# Reading an antibody interface with a Rieske domain, change by change

The target, a Rieske domain-containing protein from Alphaproteobacteria: MAWHAVAKAEDVAEGTVRAASAAGIMLALYRIDGAFYATSDVCTHAFALLSDGYLDGDCIECPIHQALFHVPTGEVRSEPASVPLKTYPIRLEGDTLMVEIAED

The starting antibody Fv, with each chain numbered sequentially: VH: EVQLQQSGPELVKPGASVKISCKASGYTFTKHPLHWVKQSHGKSLEWVGYTWAHENRIGYNQKFKSKATLTLDNSSRTAYMELRSLTSEDSAVYYCVRTLLSKGKSFMDYWGQGTTLTVSS VL: DIKMTQSPSSMYASLGERVTITCKASQGISGWLSWFQQKPGKSPKTLIYRASNLYDGVPSRFSGSGSGQDYSLTISSLEYEDMGIYYCLQEATNSLTFGAGTKLELK

In silico complex, binder last:
Amino acid sequence: MAWHAVAKAEDVAEGTVRAASAAGIMLALYRIDGAFYATSDVCTHAFALLSDGYLDGDCIECPIHQALFHVPTGEVRSEPASVPLKTYPIRLEGDTLMVEIAED
Amino acid sequence: EVQLQQSGPELVKPGASVKISCKASGYTFTKHPLHWVKQSHGKSLEWVGYTWAHENRIGYNQKFKSKATLTLDNSSRTAYMELRSLTSEDSAVYYCVRTLLSKGKSFMDYWGQGTTLTVSS
Amino acid sequence: DIKMTQSPSSMYASLGERVTITCKASQGISGWLSWFQQKPGKSPKTLIYRASNLYDGVPSRFSGSGSGQDYSLTISSLEYEDMGIYYCLQEATNSLTFGAGTKLELK
Repeated sequence: MAWHAVAKAEDVAEGTVRAASAAGIMLALYRIDGAFYATSDVCTHAFALLSDGYLDGDCIECPIHQALFHVPTGEVRSEPASVPLKTYPIRLEGDTLMVEIAED
Repeated sequence: EVQLQQSGPELVKPGASVKISCKASGYTFTKHPLHWVKQSHGKSLEWVGYTWAHENRIGYNQKFKSKATLTLDNSSRTAYMELRSLTSEDSAVYYCVRTLLSKGKSFMDYWGQGTTLTVSS
Repeated sequence: DIKMTQSPSSMYASLGERVTITCKASQGISGWLSWFQQKPGKSPKTLIYRASNLYDGVPSRFSGSGSGQDYSLTISSLEYEDMGIYYCLQEATNSLTFGAGTKLELK
């Protein structure tokens, strides 16, 4: 497990989702009610990126088939999706967001 | 530049198995899914399934679940499709196809050259 | 699975003629539809993505339109090189479905 710099906090505005990457992993970064979150950027139900989707409260909607996932936990919130998103620990160090990713 | 290079034509007997390959180059292999598509009788197109090196995701069209085994090798940037218990109905041209994923885009953008499989007794 | 009904299955048209090919999905696909052209002896090539976006290098005589369940590919003025088979594909789910194809031949 290693921590990776993925973005400046100022680049992830409140109520938005932004694409990032680290260690070969495509990530989606979120700012919700002042807290930061990270999930896989890859929708588990369609060939789509969640950073292109629609953040509604604490749920991200996939842009293809409107599947909903709970951002803090990765839990599925609507059918037809059935596989949760992978989530990643995230923390702020100074002005920089850090995400913890397994080393292999 | 994107390239998808498929293995050469196969002539096989009924009941046998065959494994065909699709080697990718010119892009980040893990970012873009690769699909397999069967073309029968020079026209009918059917989606067989996909491999996606990101998170080692593999999925199938239910129709092909008992016929095809899809695998990938990220180190060689190669996707594989094994077809088993071959019959004449498996004779077709098989394509690998990339889905381009980028900001605001998700579509099949590049097709391999095709691999012709002939199953004859 | 989403069924794609493509029409016509084949057609003849003259050079310079306006040609329209349609696909109807069994449910709404929100514009997640691509069009492909396959010339004899060649692999399919992408013409249109996301219903109406022209792929790089495709001549401007090709256009796509539609929404919901109903989609069309139009060739504004048919050229000799446009002979071949045309396919739609729905990409709205992770269970992809092609139309049956439309064979386009010159009169």

The site was mostly loop, centred on target Val42 to Leu49, with Ile25, Met26 and Ser40 on strands and Asp52 in a helix. Target Phe47 lay among heavy-chain Pro33, His35, Tyr50, Trp52 and Leu101 and light-chain Asn94 and Leu96. Heavy-chain Glu55 hydrogen-bonded to target Ser40, and light-chain Trp32 rested against target Ile64.

All structures and binding effects here are a prediction model's estimates, plausible but unmeasured.

## 1. Heavy-chain K31E

K31E likely made the antibody a tighter binder than the starting design. Lysine and glutamate both lay against target Met26 from CDR-H1, while heavy-chain Leu101 traded target Phe47 for Ala48. No salt bridge appeared, so the contacts did not explain why reversing the charge helped. This variant became the working design.

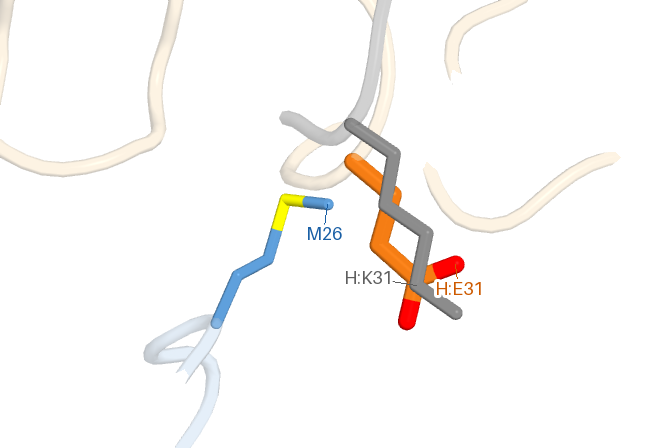
Heavy-chain K31E beside target Met26, with the old side chain gray, the new one orange and target residues blue. Here and below, any dashes link polar atoms that lie close in one sampled model; only those that persist from model to model count as bonds in the text.

## 2. Heavy-chain S106N + light-chain S30Y

For S106N + S30Y, the predicted result was a loss in binding relative to the working design. In CDR-H3, Asn106 kept serine's hydrogen bond to the target Phe47 backbone and added packing there. In CDR-L1, Ser30 had grazed target Ile64, whereas Tyr30 met His65. Light-chain Asn94 stopped packing against target His45, so the added bulk may have disturbed a neighbouring fit. Neither change was kept.

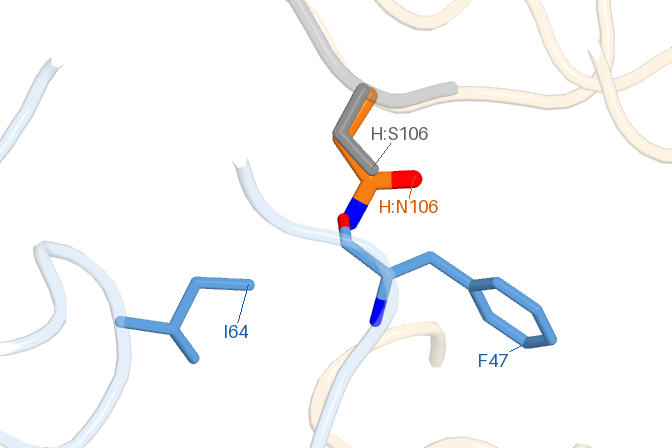
Heavy-chain S106N with target Phe47 and Ile64.

## 3. Heavy-chain S106P

The S106P variant lost predicted affinity and was dropped. The model could not place it reliably on the target. Proline cannot donate a hydrogen bond and constrains the backbone, so it probably gave up serine's link to target Phe47 and may have reshaped CDR-H3.

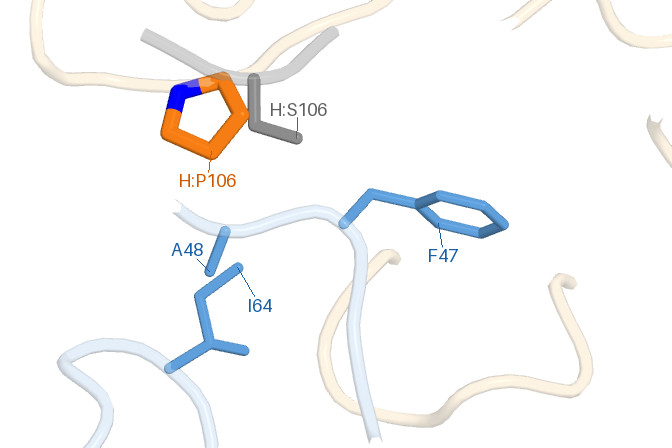
Heavy-chain S106P with target Phe47, Ala48 and Ile64.

## 4. Heavy-chain R57K + S106V

R57K + S106V likely made a much looser binder than the working design, which stood. Arg57, in CDR-H2, had lain against target Val42 and hydrogen-bonded to the Cys43 backbone. Lysine keeps the charge but lacks arginine's broad array of donors, and valine lacks the hydroxyl of Ser106. Either could have mattered, but the pose was too uncertain to read.

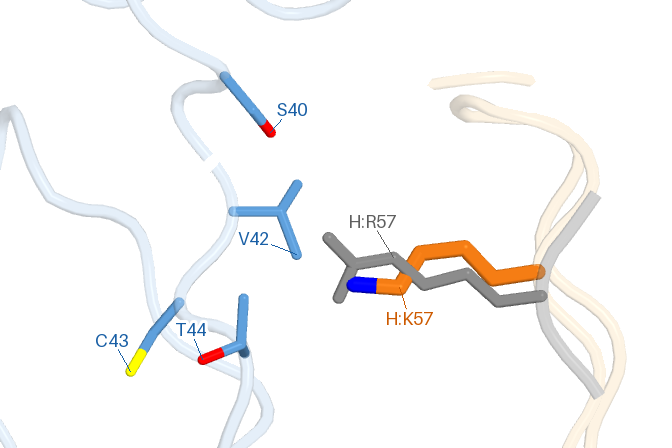
Heavy-chain R57K with target Ser40, Val42, Cys43 and Thr44.

## 5. Heavy-chain S106D + light-chain T93S

With S106D + T93S, computed binding fell below the working design, and both changes were discarded. Thr93, in CDR-L3, had only brushed target His45, Ala46 and Phe47. Aspartate would put a negative charge where Ser106 had bonded to the target backbone, plausibly a poor match, though no dependable pose emerged to check this.

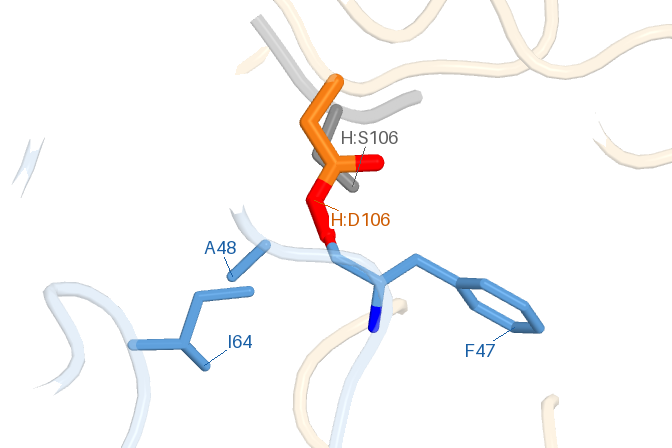
Heavy-chain S106D with target Phe47, Ala48 and Ile64.

## 6. Heavy-chain Y50K

The Y50K variant lost a great deal of predicted affinity and was rejected. Tyr50, in CDR-H2, had formed part of the wall around target Phe47. The new arrangement was unresolved, but a flexible, charged lysine is presumably a poor substitute for a ring in such a pocket.

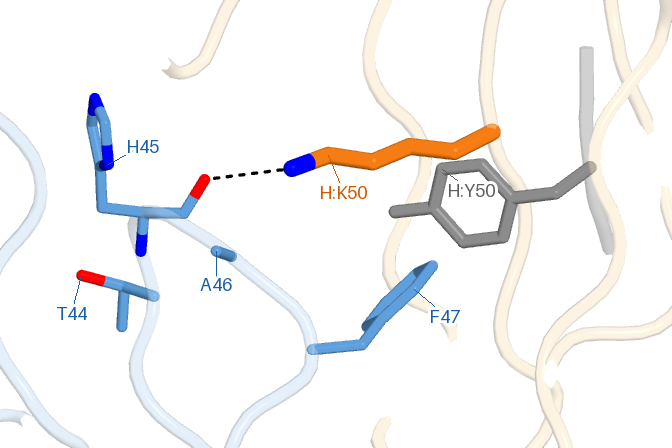
Heavy-chain Y50K with target Thr44, His45, Ala46 and Phe47.

## 7. Heavy-chain P33D

P33D likely loosened binding sharply and was not kept. Pro33 had lined the same pocket from CDR-H1, and the variant gave no trustworthy pose. Aspartate is costly to strip of water, which would make it an unsuitable neighbour for the nonpolar ring of target Phe47.

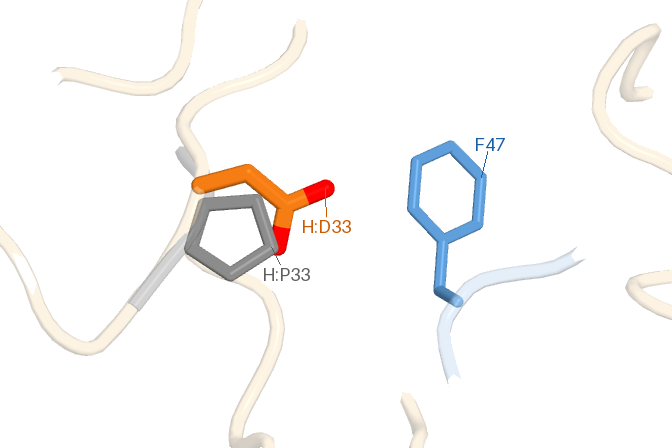
Heavy-chain P33D beside target Phe47.

## 8. Heavy-chain W52F + K103R

For W52F + K103R, the predicted result was a large gain over the working design. In CDR-H2, Trp52 had by then been touching target Val42 and Phe47; Phe52 held both and also reached Met26. Position 103, in CDR-H3, only skimmed target Leu49 and Asp52 with either residue. Heavy-chain Glu55 gained contact with target Lys86, and Leu101 with target Val42.

The smaller ring may have let the surfaces settle together, but neither change was tested alone. Both joined K31E in the working design.

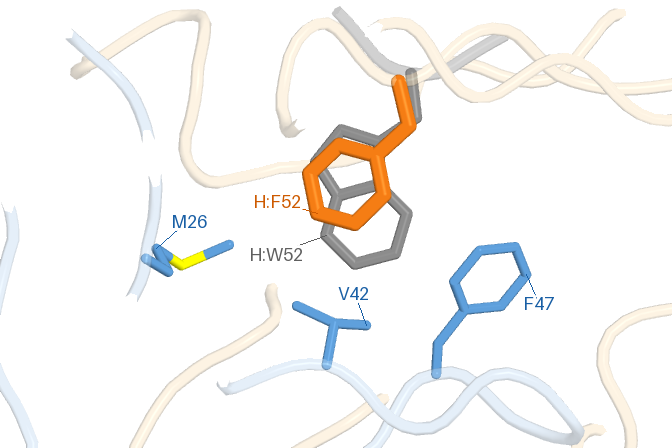
Heavy-chain W52F with target Met26, Val42 and Phe47.

## 9. Heavy-chain R57Y + light-chain A92S

The R57Y + A92S variant lost much of its predicted affinity and was set aside. Arg57 had been hydrogen-bonding to target Ser40 and the Val42 and Cys43 backbones, whereas tyrosine only grazed Ser40. Ser92, in CDR-L3, kept alanine's backbone bond to target His65.

Heavy-chain Glu55 gained a salt bridge with target Lys86 but lost its bond to Ser40, and heavy-chain Leu101 left target Val42. The new bridge apparently could not offset these losses.

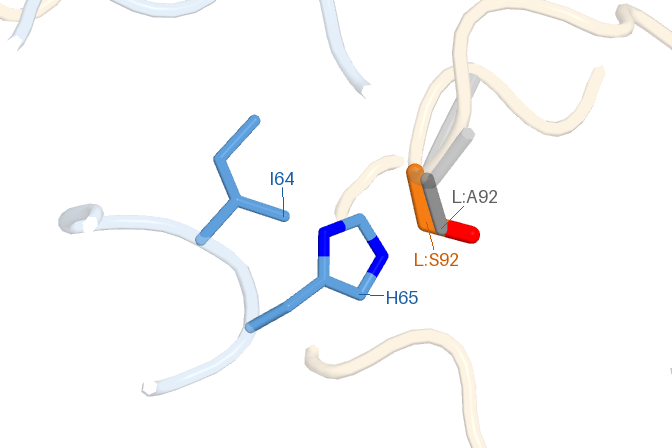
Light-chain A92S with target Ile64 and His65.

## 10. Heavy-chain T30D + R57L

T30D + R57L likely made a far looser binder, so the working design stayed. Asp30, in CDR-H1, lay against target Gly24 as threonine had. Leu57 made no lasting target contact, and heavy-chain Leu101 again left target Val42. Leucine's side chain cannot form arginine's hydrogen bonds, a plausible contributor to the decline.

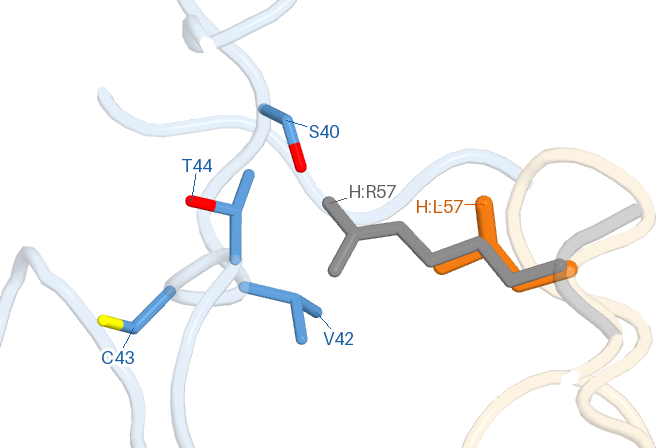
Heavy-chain R57L with target Ser40, Val42, Cys43 and Thr44.

## 11. Heavy-chain R57V + S106T

For R57V + S106T, the model predicted a large loss, and neither change was retained. The short Val57 had no stable hold on the target. Thr106 preserved the backbone bond to target Phe47 and added packing there, as did heavy-chain Leu101, while light-chain Asn94 lost its packing against target His45. Every variant replacing Arg57 had fared much worse, suggesting that its bonds mattered, although each carried a second change.

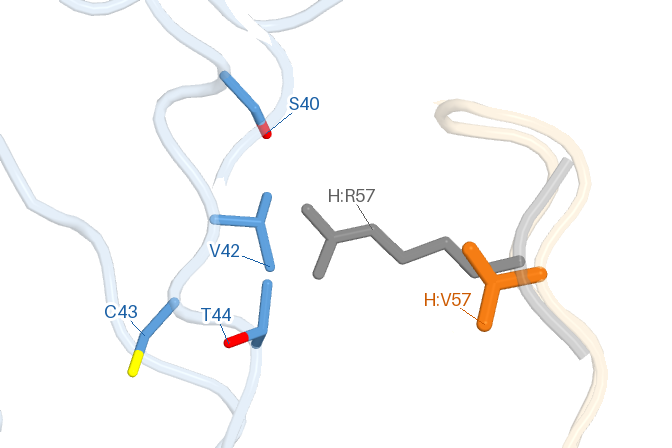
Heavy-chain R57V with target Ser40, Val42, Cys43 and Thr44.

## 12. Heavy-chain R103E

The R103E variant roughly kept its predicted affinity, and the working design retained arginine. Both side chains made only glancing contact with target Leu49 and Asp52. Tolerance of a charge reversal near an aspartate suggested that no important ion pair existed here.

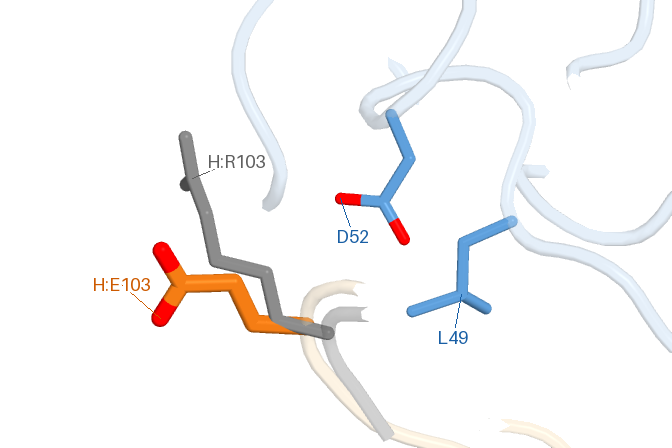
Heavy-chain R103E with target Leu49 and Asp52.

## 13. Heavy-chain F52V + light-chain A92Q

F52V + A92Q likely made the antibody a looser binder and was discarded. Phe52 had spanned target Met26, Val42 and Phe47, but valine, hydrophobic yet much shorter, held none of them consistently. Gln92 kept the backbone bond to target His65 and added packing against it. A gap left by the ring could explain the loss, though the pairing prevented firm attribution.

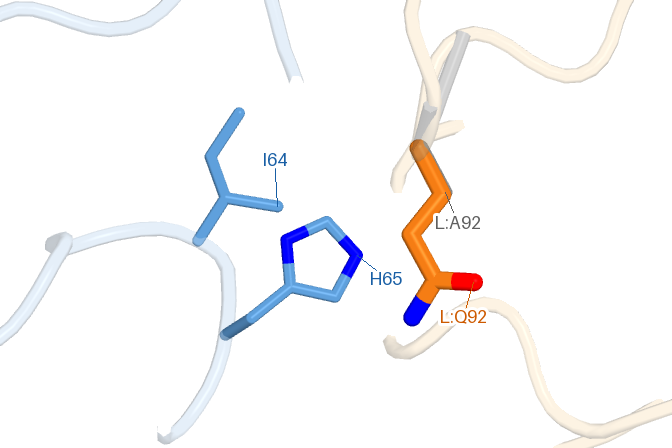
Light-chain A92Q with target Ile64 and His65.

## 14. Heavy-chain R103G

For R103G, predicted binding was about level with the working design, which was unchanged. Glycine gave up the faint contact with target Leu49 and still skirted Asp52. The arginine side chain therefore seemed to contribute little.

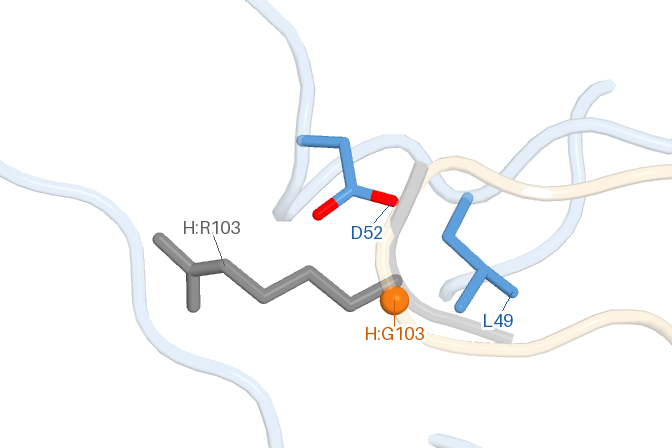
Heavy-chain R103G with target Leu49 and Asp52.

## 15. Heavy-chain E31I + R103H

The E31I + R103H variant lost predicted affinity and was dropped. Ile31 still lay against target Met26, and His103 turned a marginal contact with target Asp52 into packing and a hydrogen bond. However, heavy-chain Thr30 left target Gly24, and heavy-chain His54 lost its bond to target Ser40. Those losses may have outweighed the new bond.

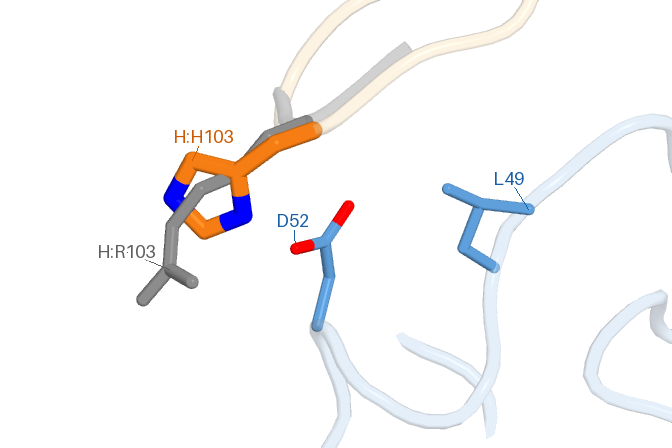
Heavy-chain R103H with target Leu49 and Asp52.

## 16. Heavy-chain T30A + light-chain L96V

T30A + L96V likely left binding about as tight as before and was not adopted. Ala30 only brushed target Gly24 and Met26, where threonine had sat against Gly24. In CDR-L3, Val96 lost leucine's contact with target Phe47. Heavy-chain Leu101 picked up that residue, perhaps compensating.

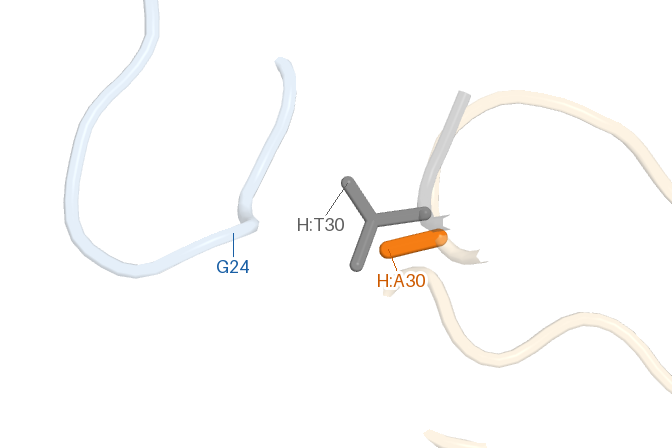
Heavy-chain T30A beside target Gly24.

## 17. Light-chain N94F + L96S

For N94F + L96S, the computed result was near parity, so the working design stood. Asn94, in CDR-L3, had hydrogen-bonded to the target Thr44 and His45 backbones and touched His45 and Phe47. Phe94 lost those bonds but spread across target Thr44 to Phe47. Ser96 lost target Phe47, light-chain Thr93 lost target His45, and heavy-chain Leu101 gained Phe47. Broader packing may have balanced the losses.

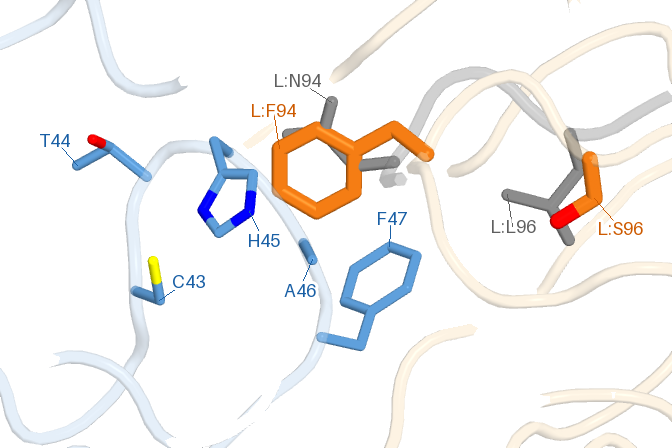
Light-chain N94F + L96S with target Cys43, Thr44, His45, Ala46 and Phe47.

## 18. Heavy-chain L101Y

The L101Y variant suffered a large drop in predicted affinity and was rejected. Leu101, in CDR-H3, had touched target Val42, Ala48 and Leu49; tyrosine exchanged Val42 for Met26 and Phe47. Heavy-chain Pro33 and Phe52 both lost target Phe47, and light-chain Thr93 lost target His45. The larger ring seemed to crowd out existing contacts.

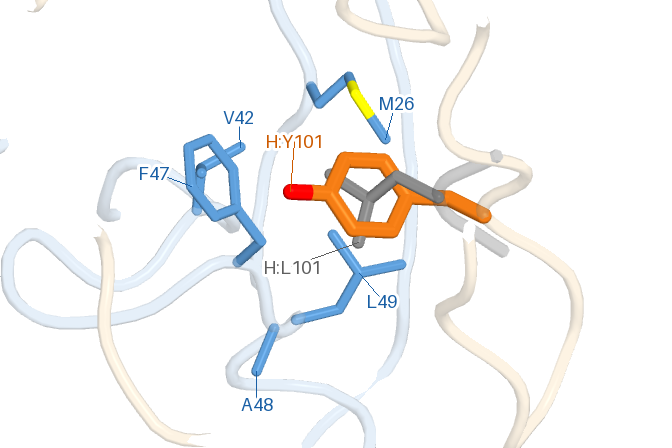
Heavy-chain L101Y with target Met26, Val42, Phe47, Ala48 and Leu49.

## What the target wants from a binder

The best design carried heavy-chain K31E + W52F + K103R. It had a confidently modelled interface and was predicted to bind far better than the start.

Its sequence: VH: EVQLQQSGPELVKPGASVKISCKASGYTFTEHPLHWVKQSHGKSLEWVGYTFAHENRIGYNQKFKSKATLTLDNSSRTAYMELRSLTSEDSAVYYCVRTLLSRGKSFMDYWGQGTTLTVSS VL: DIKMTQSPSSMYASLGERVTITCKASQGISGWLSWFQQKPGKSPKTLIYRASNLYDGVPSRFSGSGSGQDYSLTISSLEYEDMGIYYCLQEATNSLTFGAGTKLELK

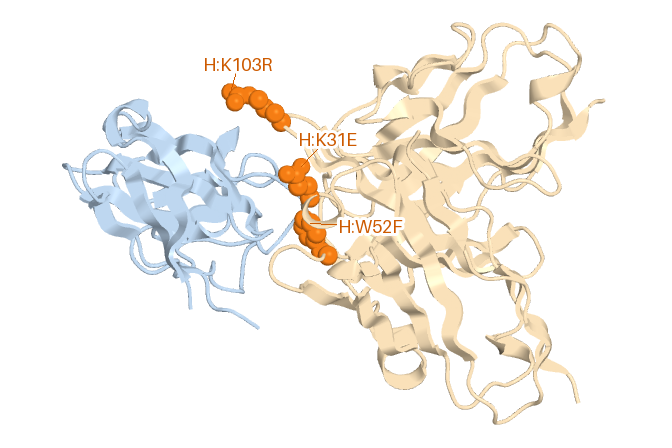
The final complex, with the target pale blue, the antibody pale orange and side chains that differ from the start as orange spheres.

The predictions favored a snug, uncharged pocket for target Phe47, lined by heavy-chain Pro33, His35, Tyr50 and Phe52. Beside it, they preferred leucine to a bulky ring at heavy-chain 101, and glutamate to lysine at heavy-chain 31.

Around target Ser40 to Cys43, they favored hydrogen bonds from heavy-chain His54, Glu55 and the long, donor-rich Arg57. No variant replacing the small, polar heavy-chain Ser106 matched the working design. Heavy-chain 103 tolerated glutamate or glycine, while heavy-chain 30 and light-chain 94 and 96 tolerated certain paired changes.

The predictions argued against putting charge in the pocket, giving up the arginine's bonds, or adding contacts that displaced those already in place.